Researcher: The binder covers a mostly nonpolar helix face and neighbouring loops on the target, a DNA-binding response regulator.

The target's sequence is MTLPFPPPLLRVLLADDHGIVREGLKMVLQQAPALIGSIDEAATGEQVLALLAAHGADVLVLDLGMPGVAGSGWVRALRERHPALHIMVLTANTDARSRQAILDAGADAYLAKTGSSHELVAAIQRLHQDPADRPARARPNHTPAPADTLTRREQQVLALAAQGATAAQIGAALHISPLTARKHRENLMRKLSLHSTAELVAYAVRLGLPSA

The 74-residue minibinder starts as MTIEEVIERFRQRVEEQRAQGEDVSMSVQLLLAAERLAAREDPRALAREMASAFREYPRGMDEVIELAERVARQ

Predicted starting complex, target first:
């Protein structure tokens, strides 16, 4: 079922201690006025926390190298306080171990600063096209539920997991982090009272979804 | 050397990288931002930011980064 109207415009917080970087990113984002409702800026980790408390945001574009951001532990603490926030790290660090630590801490995307500006916009556009992902993240659900109460994102994850996709493969297919993909799979399994991959596959077959 | 001359040297380097087939879209955005900020920011502060920002975008920029650092120290 397609949504009847587009989701609300996104509030973006750009966090980088270089004014030239924030200005360049603003110029890119301002070319998408149908996507971006507002752009706030922070130059330190403390300013990020203050702006999130005062104004909130839908998307944080985060430079790990700025003052007051202490690696993956800081990201983990931020995620715990802001479960609905989409955290997109933009970094020069390409070390795979550091990348994995940031994603495990709760970042939703890890983009190289040497990459292209269109990858950032595309990642944000995907959030705009799938608004159910944001509300579902903000609203943890312990109550088991029938399949007809699954969010759109959870239905996408169920279909992929039923075909045997790993969290990394689900993340790649849906342009979300492996951590986010694992969380969606865990949430949907809890919602449906499923305790194994075999039960998940059987459930998907009952719904007529493709399966391995 | 002026901030405008440093920006032009960066632009020349980015054009060389583009001609070699590299994706320079983020570097182009930073250069456009630098041009915009040069009209209203202190040249030493802007040069410092250019050196620091482009070091985080490591694409064979060492020579032009050194030029920016020298302007920042004037």
């Amino acid at each position: 079922m397609t949504l009847p109207f587009p989701p609300p415009l996104l509030r973006v917080l750009l966090a980088d201690d270089h004014g030239i970087v924030r200005e360049g990113l603003k110029m890119v984002l301002q070319q998408a006025p149908a996507l971006i409702g507002s752009i706030d800026e922070a130059a330190t980790g403390e300013q990020v926390l203050a702006l999130l408390a005062a104004h909130g945001a839908d998307v944080l574009v985060l430079d790990l190298g700025m003052p007051g951001v202490a690696g993956s532990g800081w990201v983990r603490a931020l995620r715990e306080r802001h479960p609905a926030l989409h955290i997109m790290v933009l970094t020069a660090n390409t070390d795979a171990r550091s990348r994995q630590a940031i994603l495990d801490a709760g970042a939703d995307a890890y983009l190289a600063k040497t990459g292209s500006s269109h990858e950032l916009v595309a990642a944000i556009q995907r959030l705009h096209q799938d608004p159910a992902d944001r509300p579902a993240r903000a609203r943890p659900n312990h109550t088991p539920a029938p399949a007809d109460t699954l969010t759109r994102r959870e239905q996408q994850v169920l279909a992929l997991a039923a075909q045997g996709a790993t969290a990394a493969q689900i993340g790649a297919a849906l342009h979300i982090s492996p951590l986010t993909a694992r969380k969606h799979r865990e949430n949907l399994m809890r919602k449906l009272s499923l305790h194994s991959t075999a039960e998940l596959v059987a459930y998907a077959v009952r719904l007529g979804l493709p399966s391995a | 050397m002026t901030i405008e001359e440093v920006i032009e040297r960066f632009r020349q380097r980015v054009e060389e990288q583009r001609a070699q087939g590299e994706d320079v879209s983020m570097s182009v955005q930073l250069l456009l931002a630098a041009e915009r900020l040069a009209a209203r920011e202190d040249p030493r502060a802007l040069a410092r930011e250019m050196a620091s920002a482009f070091r985080e975008y490591p694409r064979g920029m060492d020579e032009v980064i050194e030029l920016a650092e020298r302007v920042a120290r004037q």

What holds them together?

Modeller: The binder's second helix lies along target Ile20 to Val28, while its third helix and the following loop reach target His18, Lys113 and Thr114. All structures and outcomes here are computed, not measured.

Researcher: How does tyrosine in place of binder Glu49 alter recognition?

Modeller: Predicted recognition worsens sharply. Glutamate hydrogen-bonds to the backbone of target Gly19 and Ile20, whereas tyrosine only grazes them. A carboxylate suits the exposed backbone NH groups at a helix's start, which probably explains the loss.

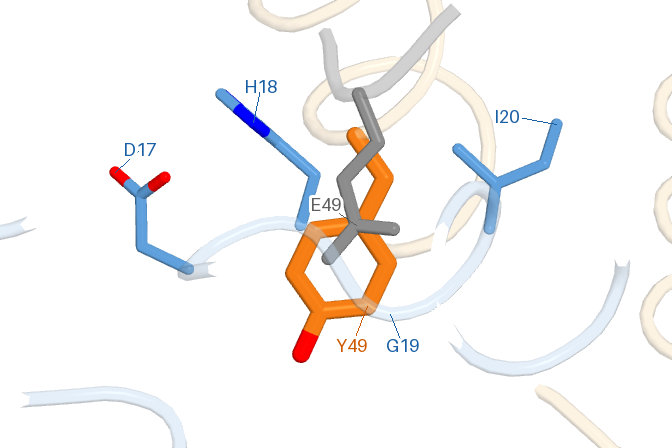
Tyrosine in place of Glu49 near target His18, Gly19 and Ile20, with the old side chain gray, the new orange and target residues blue. These views use one predicted model apiece and draw its polar contacts as dashes; the discussion ignores those that don't recur across predictions.

Researcher: With proline in place of Arg40, lysine in place of Glu49 and tyrosine in place of Ala53, would binding strengthen?

Modeller: No, it is predicted to weaken greatly, with no reliable placement. Lysine cannot accept Glu49's hydrogen bonds, proline may disrupt the helix, and tyrosine may crowd target His18. Any could be responsible.

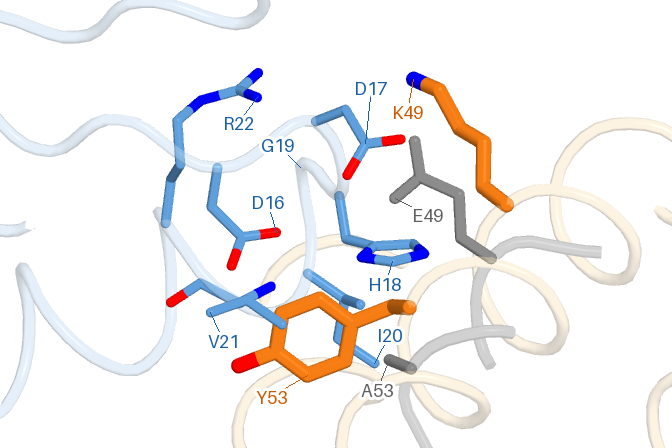
Lysine in place of Glu49 and tyrosine in place of Ala53, overlaid on the earlier pose near target His18 to Val21.

Researcher: Would arginine in place of Ala53, alone, outcompete the parent sequence?

Modeller: No, it is expected to lose badly, and its position is uncertain. Alanine sits just against target His18, Ile20 and Val21, apparently leaving little room for a long, charged side chain.

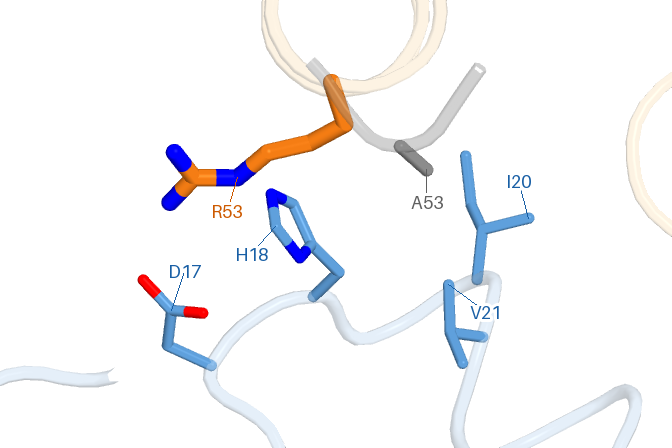
Arginine in place of Ala53 near target His18, Ile20 and Val21.

Researcher: Do phenylalanine in place of Met26 and tryptophan in place of Tyr57 make a stronger or weaker candidate?

Modeller: Stronger, the predictions suggest, so this becomes the parent sequence. Phenylalanine keeps target Leu25 and trades Ser117 for Leu90, Lys113 and Thr114. Tryptophan rests on target Thr114, as tyrosine does. This design cannot separate their contributions.

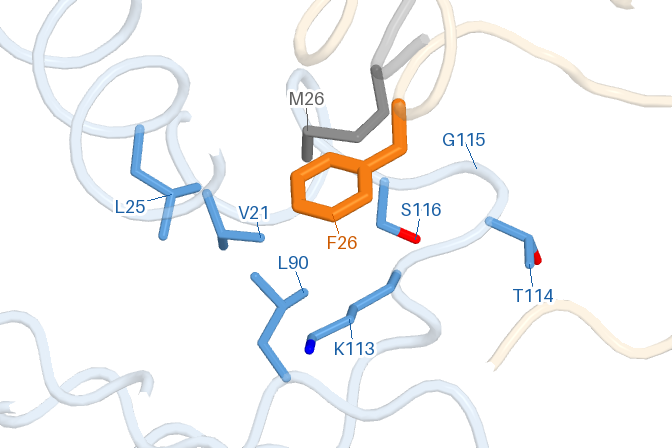
Phenylalanine in place of Met26 near target Leu25, Leu90, Lys113 and Thr114.

Researcher: Compare that parent sequence with methionine in place of Phe26. Which binds more tightly?

Modeller: The methionine design, by prediction, and it carries forward. Methionine returns to target Leu25 and Ser117, and the contacts alone don't explain its advantage. Only Trp57 now differs from the start, so tryptophan earns the credit, perhaps by burying more surface.

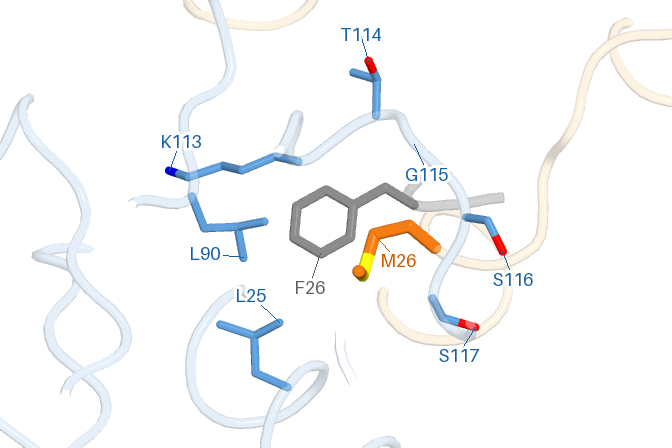
Methionine in place of Phe26 near target Leu25 and Ser117.

Researcher: How do threonine in place of Ser25, phenylalanine in place of Gln29 and isoleucine in place of Glu56 alter recognition?

Modeller: Modelled recognition is far worse, and the binder sits differently. Threonine keeps the hydrogen bond to target Ser117, but position 29 moves from target Val28 to Val21 and Gly24. Isoleucine forfeits the salt bridge to target Lys113. No single cause can be picked out.

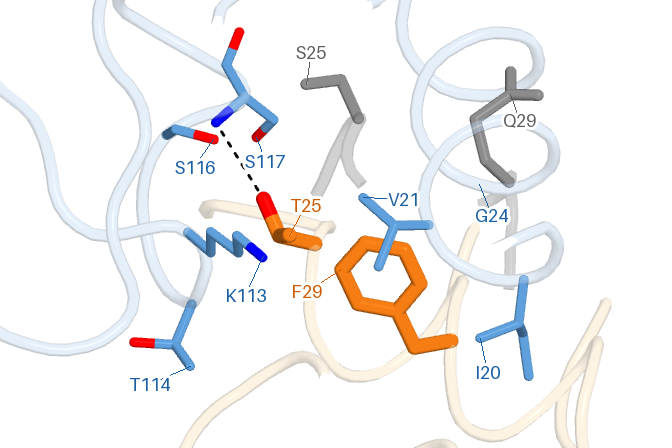
Threonine in place of Ser25 and phenylalanine in place of Gln29 near target Val21, Gly24 and Ser117, with the old binder overlaid on the new pose.

Researcher: If the binder carries phenylalanine in place of Ala33 and alanine in place of Arg36, does binding strengthen?

Modeller: No, predicted binding falls steeply, with no dependable arrangement. Both original residues touch target Glu23. The ring may not fit, and removing arginine removes a salt bridge.

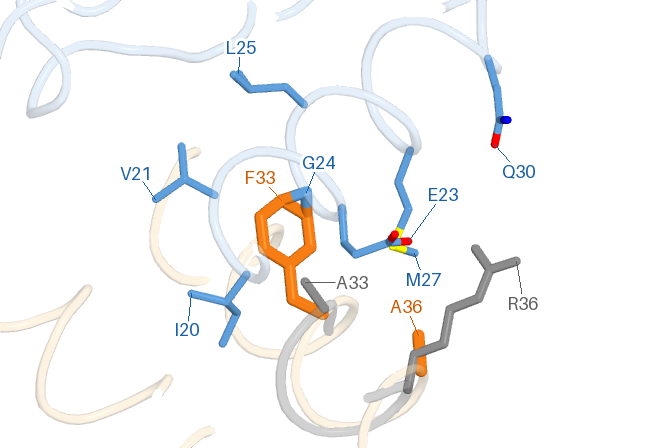
Phenylalanine in place of Ala33 and alanine in place of Arg36 near target Glu23 and Met27.

Researcher: Would tyrosine in place of Gln29 outcompete the parent sequence?

Modeller: Plausibly not; they look evenly matched in the predictions. Tyrosine keeps target Val28 and adds Met27 and Ser117, but the broader contact brings no clear gain, so the parent sequence stays.

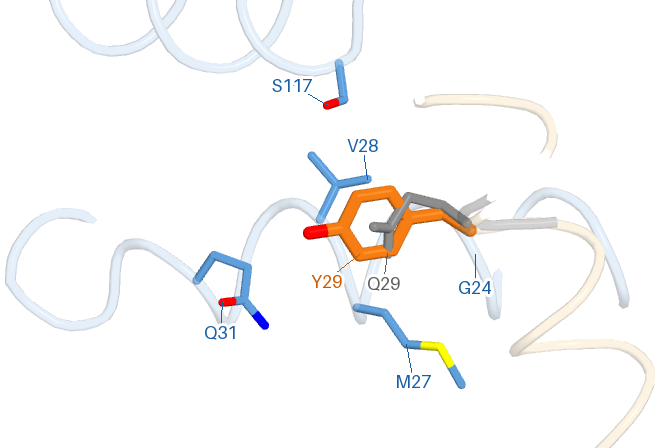
Tyrosine in place of Gln29 near target Met27, Val28 and Ser117.

Researcher: Do arginine in place of Gln29 and aspartate in place of Leu37 make a stronger or weaker candidate?

Modeller: Weaker, as modelled. Arginine extends its packing and hydrogen-bonds to target Gln31, but aspartate loses leucine's hold on target Ile20 and Glu23. A short acid seems poorly suited beside a nonpolar residue and another acid, though it isn't tested alone.

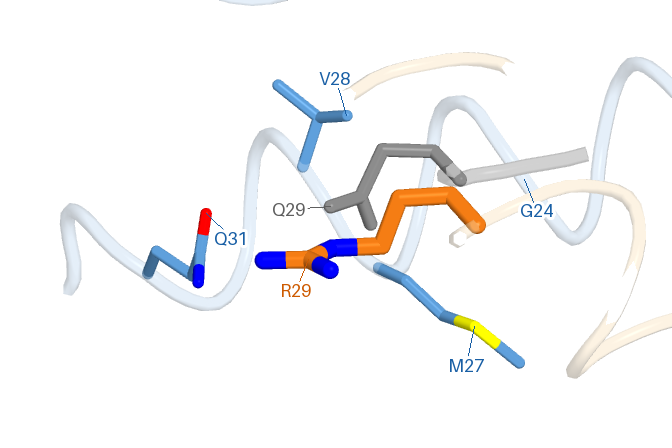
Arginine in place of Gln29 near target Gly24, Met27, Val28 and Gln31.

Researcher: Which binds more tightly, the parent sequence or a design with leucine in place of Ala33 and aspartate in place of Glu56?

Modeller: The parent sequence, by a wide predicted margin; the new design has no trustworthy placement. Leucine may crowd the target helix near Glu23, and the shorter aspartate may not reach target Lys113.

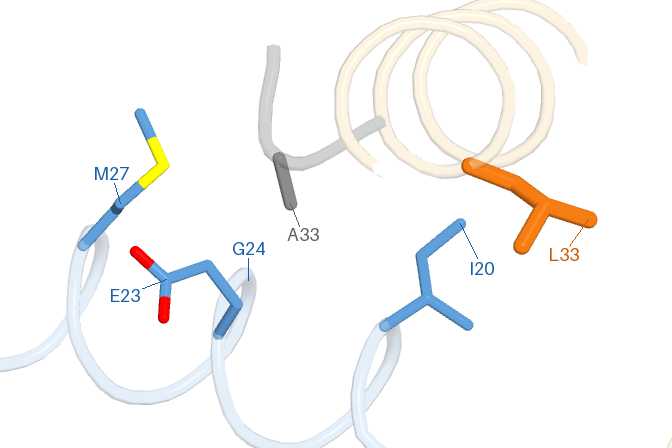
Leucine in place of Ala33, overlaid on the earlier pose near target Ile20, Glu23 and Gly24.

Researcher: How does serine in place of Ala33 alter recognition?

Modeller: Predicted recognition is essentially unchanged, so alanine stays. Serine touches target Glu23 just as alanine does, consistent with a site that accepts small side chains.

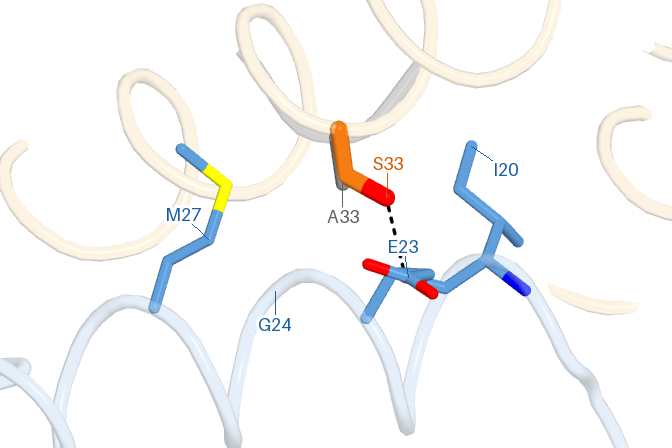
Serine in place of Ala33 near target Glu23 and Gly24.

Researcher: With methionine in place of Leu32, glycine in place of Ala33 and tyrosine in place of Leu37, would binding strengthen?

Modeller: No, it is expected to weaken. Methionine keeps target Met27 and tyrosine adds target Gly19, but glycine hardly meets the target, and binder Arg36 loses its salt bridge to target Glu23. Glycine may also loosen the helix, though the three effects are entangled.

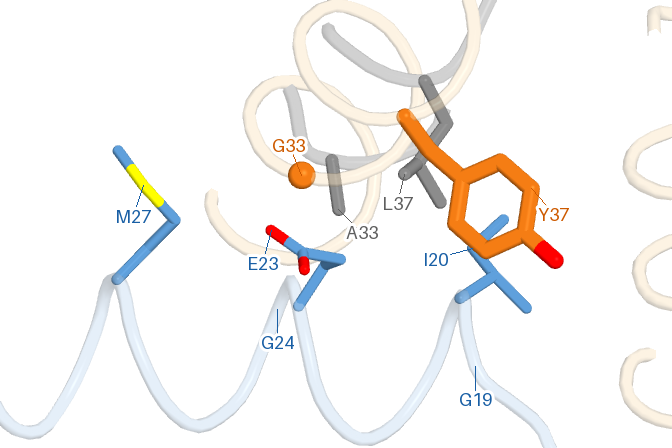
Tyrosine in place of Leu37 and glycine in place of Ala33 near target Gly19, Ile20 and Glu23.

Researcher: Would tyrosine in place of Gln29, arginine in place of Leu32 and lysine in place of Leu37 outcompete the parent sequence?

Modeller: Yes, the predictions suggest so, and all three carry forward. Tyrosine spans target Gly24, Met27, Val28, Gln31 and Ser117. Arginine keeps target Met27, while lysine keeps Ile20 and trades Glu23 for Gly19. Binder Ser25 also gains hydrogen bonds to target Gly115. Tyrosine alone is neutral, so the gain seems to need one or both basic residues, whose long stems can pack while their charges may complement target Glu23.

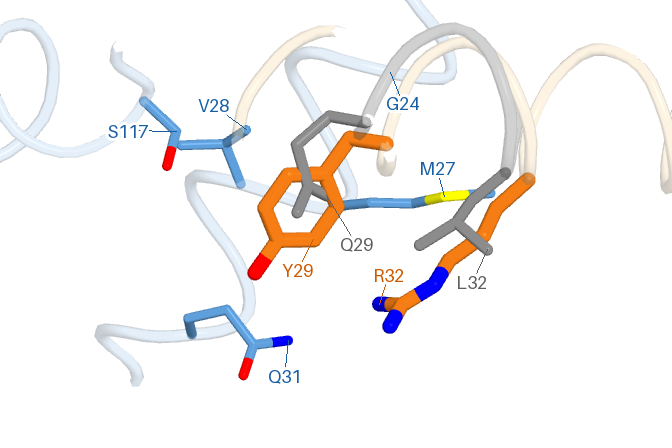
Tyrosine in place of Gln29 and arginine in place of Leu32 near target Met27, Val28 and Gln31.

Researcher: Does asparagine in place of Phe54 make a stronger or weaker candidate?

Modeller: Much weaker, by prediction. Phenylalanine leans on target Ile20, whereas asparagine makes no lasting contact, and binder Glu49 loses packing against target Gly19 and Ile20. The ring probably both covers Ile20 and supports the binder's fold.

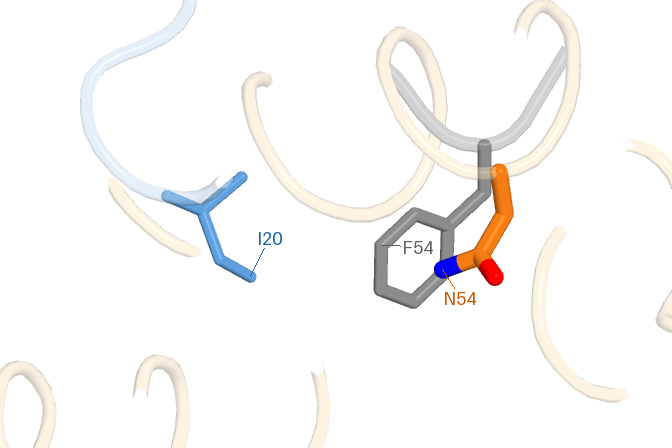
Asparagine in place of Phe54 near target Ile20.

Researcher: Compare the parent sequence with isoleucine in place of Met26 and isoleucine in place of Glu49. Which binds more tightly?

Modeller: The parent sequence is predicted to be far tighter, and the new design cannot be placed reliably. Branched isoleucine may fit poorly where methionine lies among target Gly24, Leu25, Val28 and Gly115. At position 49, it cannot make glutamate's hydrogen bonds.

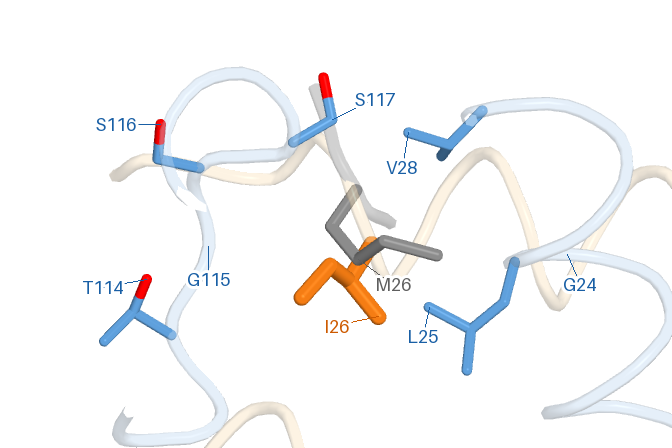
Isoleucine in place of Met26, overlaid on the earlier pose near target Leu25, Val28 and Gly115.

Researcher: How do leucine in place of Ser25, phenylalanine in place of Tyr29 and lysine in place of Glu49 alter recognition?

Modeller: Computed recognition worsens greatly, with no convincing arrangement. The substitutions remove serine's hydroxyl beside target Gly115 and Ser117, tyrosine's hydroxyl, and glutamate's carboxylate. Every design replacing Glu49 fares badly, so the other two may be blameless.

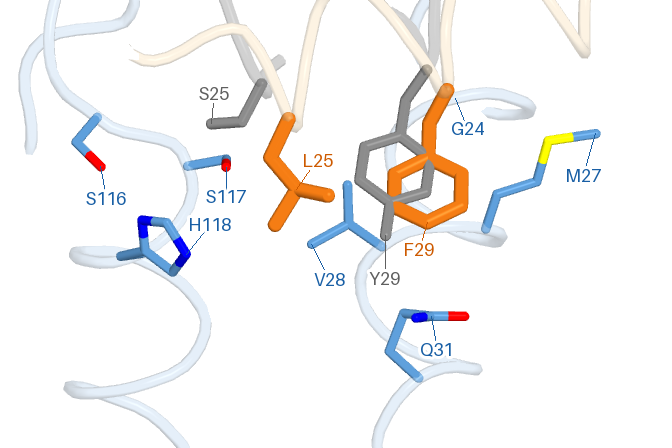
Phenylalanine in place of Tyr29 and leucine in place of Ser25 near target Met27, Val28 and Ser117.

Researcher: Which design comes out best overall?

Modeller: The one with Tyr29, Arg32, Lys37 and Trp57, which is confidently placed and predicted to bind far better than the start.

Its sequence is MTIEEVIERFRQRVEEQRAQGEDVSMSVYLLRAAERKAAREDPRALAREMASAFREWPRGMDEVIELAERVARQ

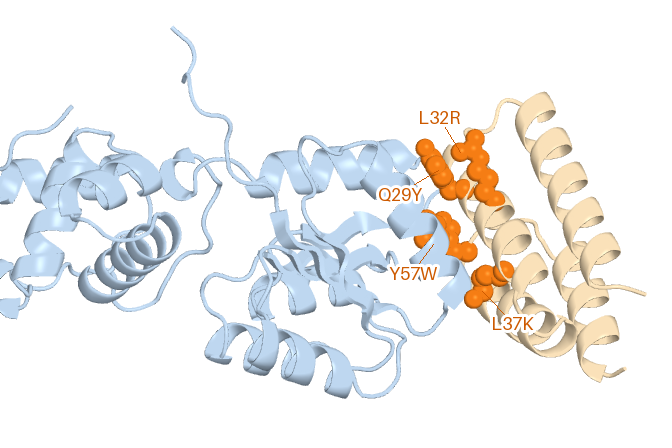
The final complex, with the target pale blue, the binder pale orange and the changed side chains as orange spheres.

Researcher: What does this target want from a binder?

Modeller: The predictions favor Glu49 capping the target backbone at Gly19 and Ile20, with aromatic Phe54 over Ile20. They favor large Trp57 against target Val21, Leu25, Leu90, Lys113 and Thr114, and flexible Met26 beside target Leu25. Binder Ser25 supplies hydrogen bonds to target Gly115 and Ser117, and binder Arg36 and Arg40 pair with target Glu23. Tyr29, Arg32 and Lys37 are favored as a set along the target helix.

The predictions argue against replacing Glu49, making position 54 small and polar, or putting bulk at 53. Less certainly, because those substitutions come in combinations, they disfavor bulk or glycine at 33, an acid at 37 and replacing Glu56.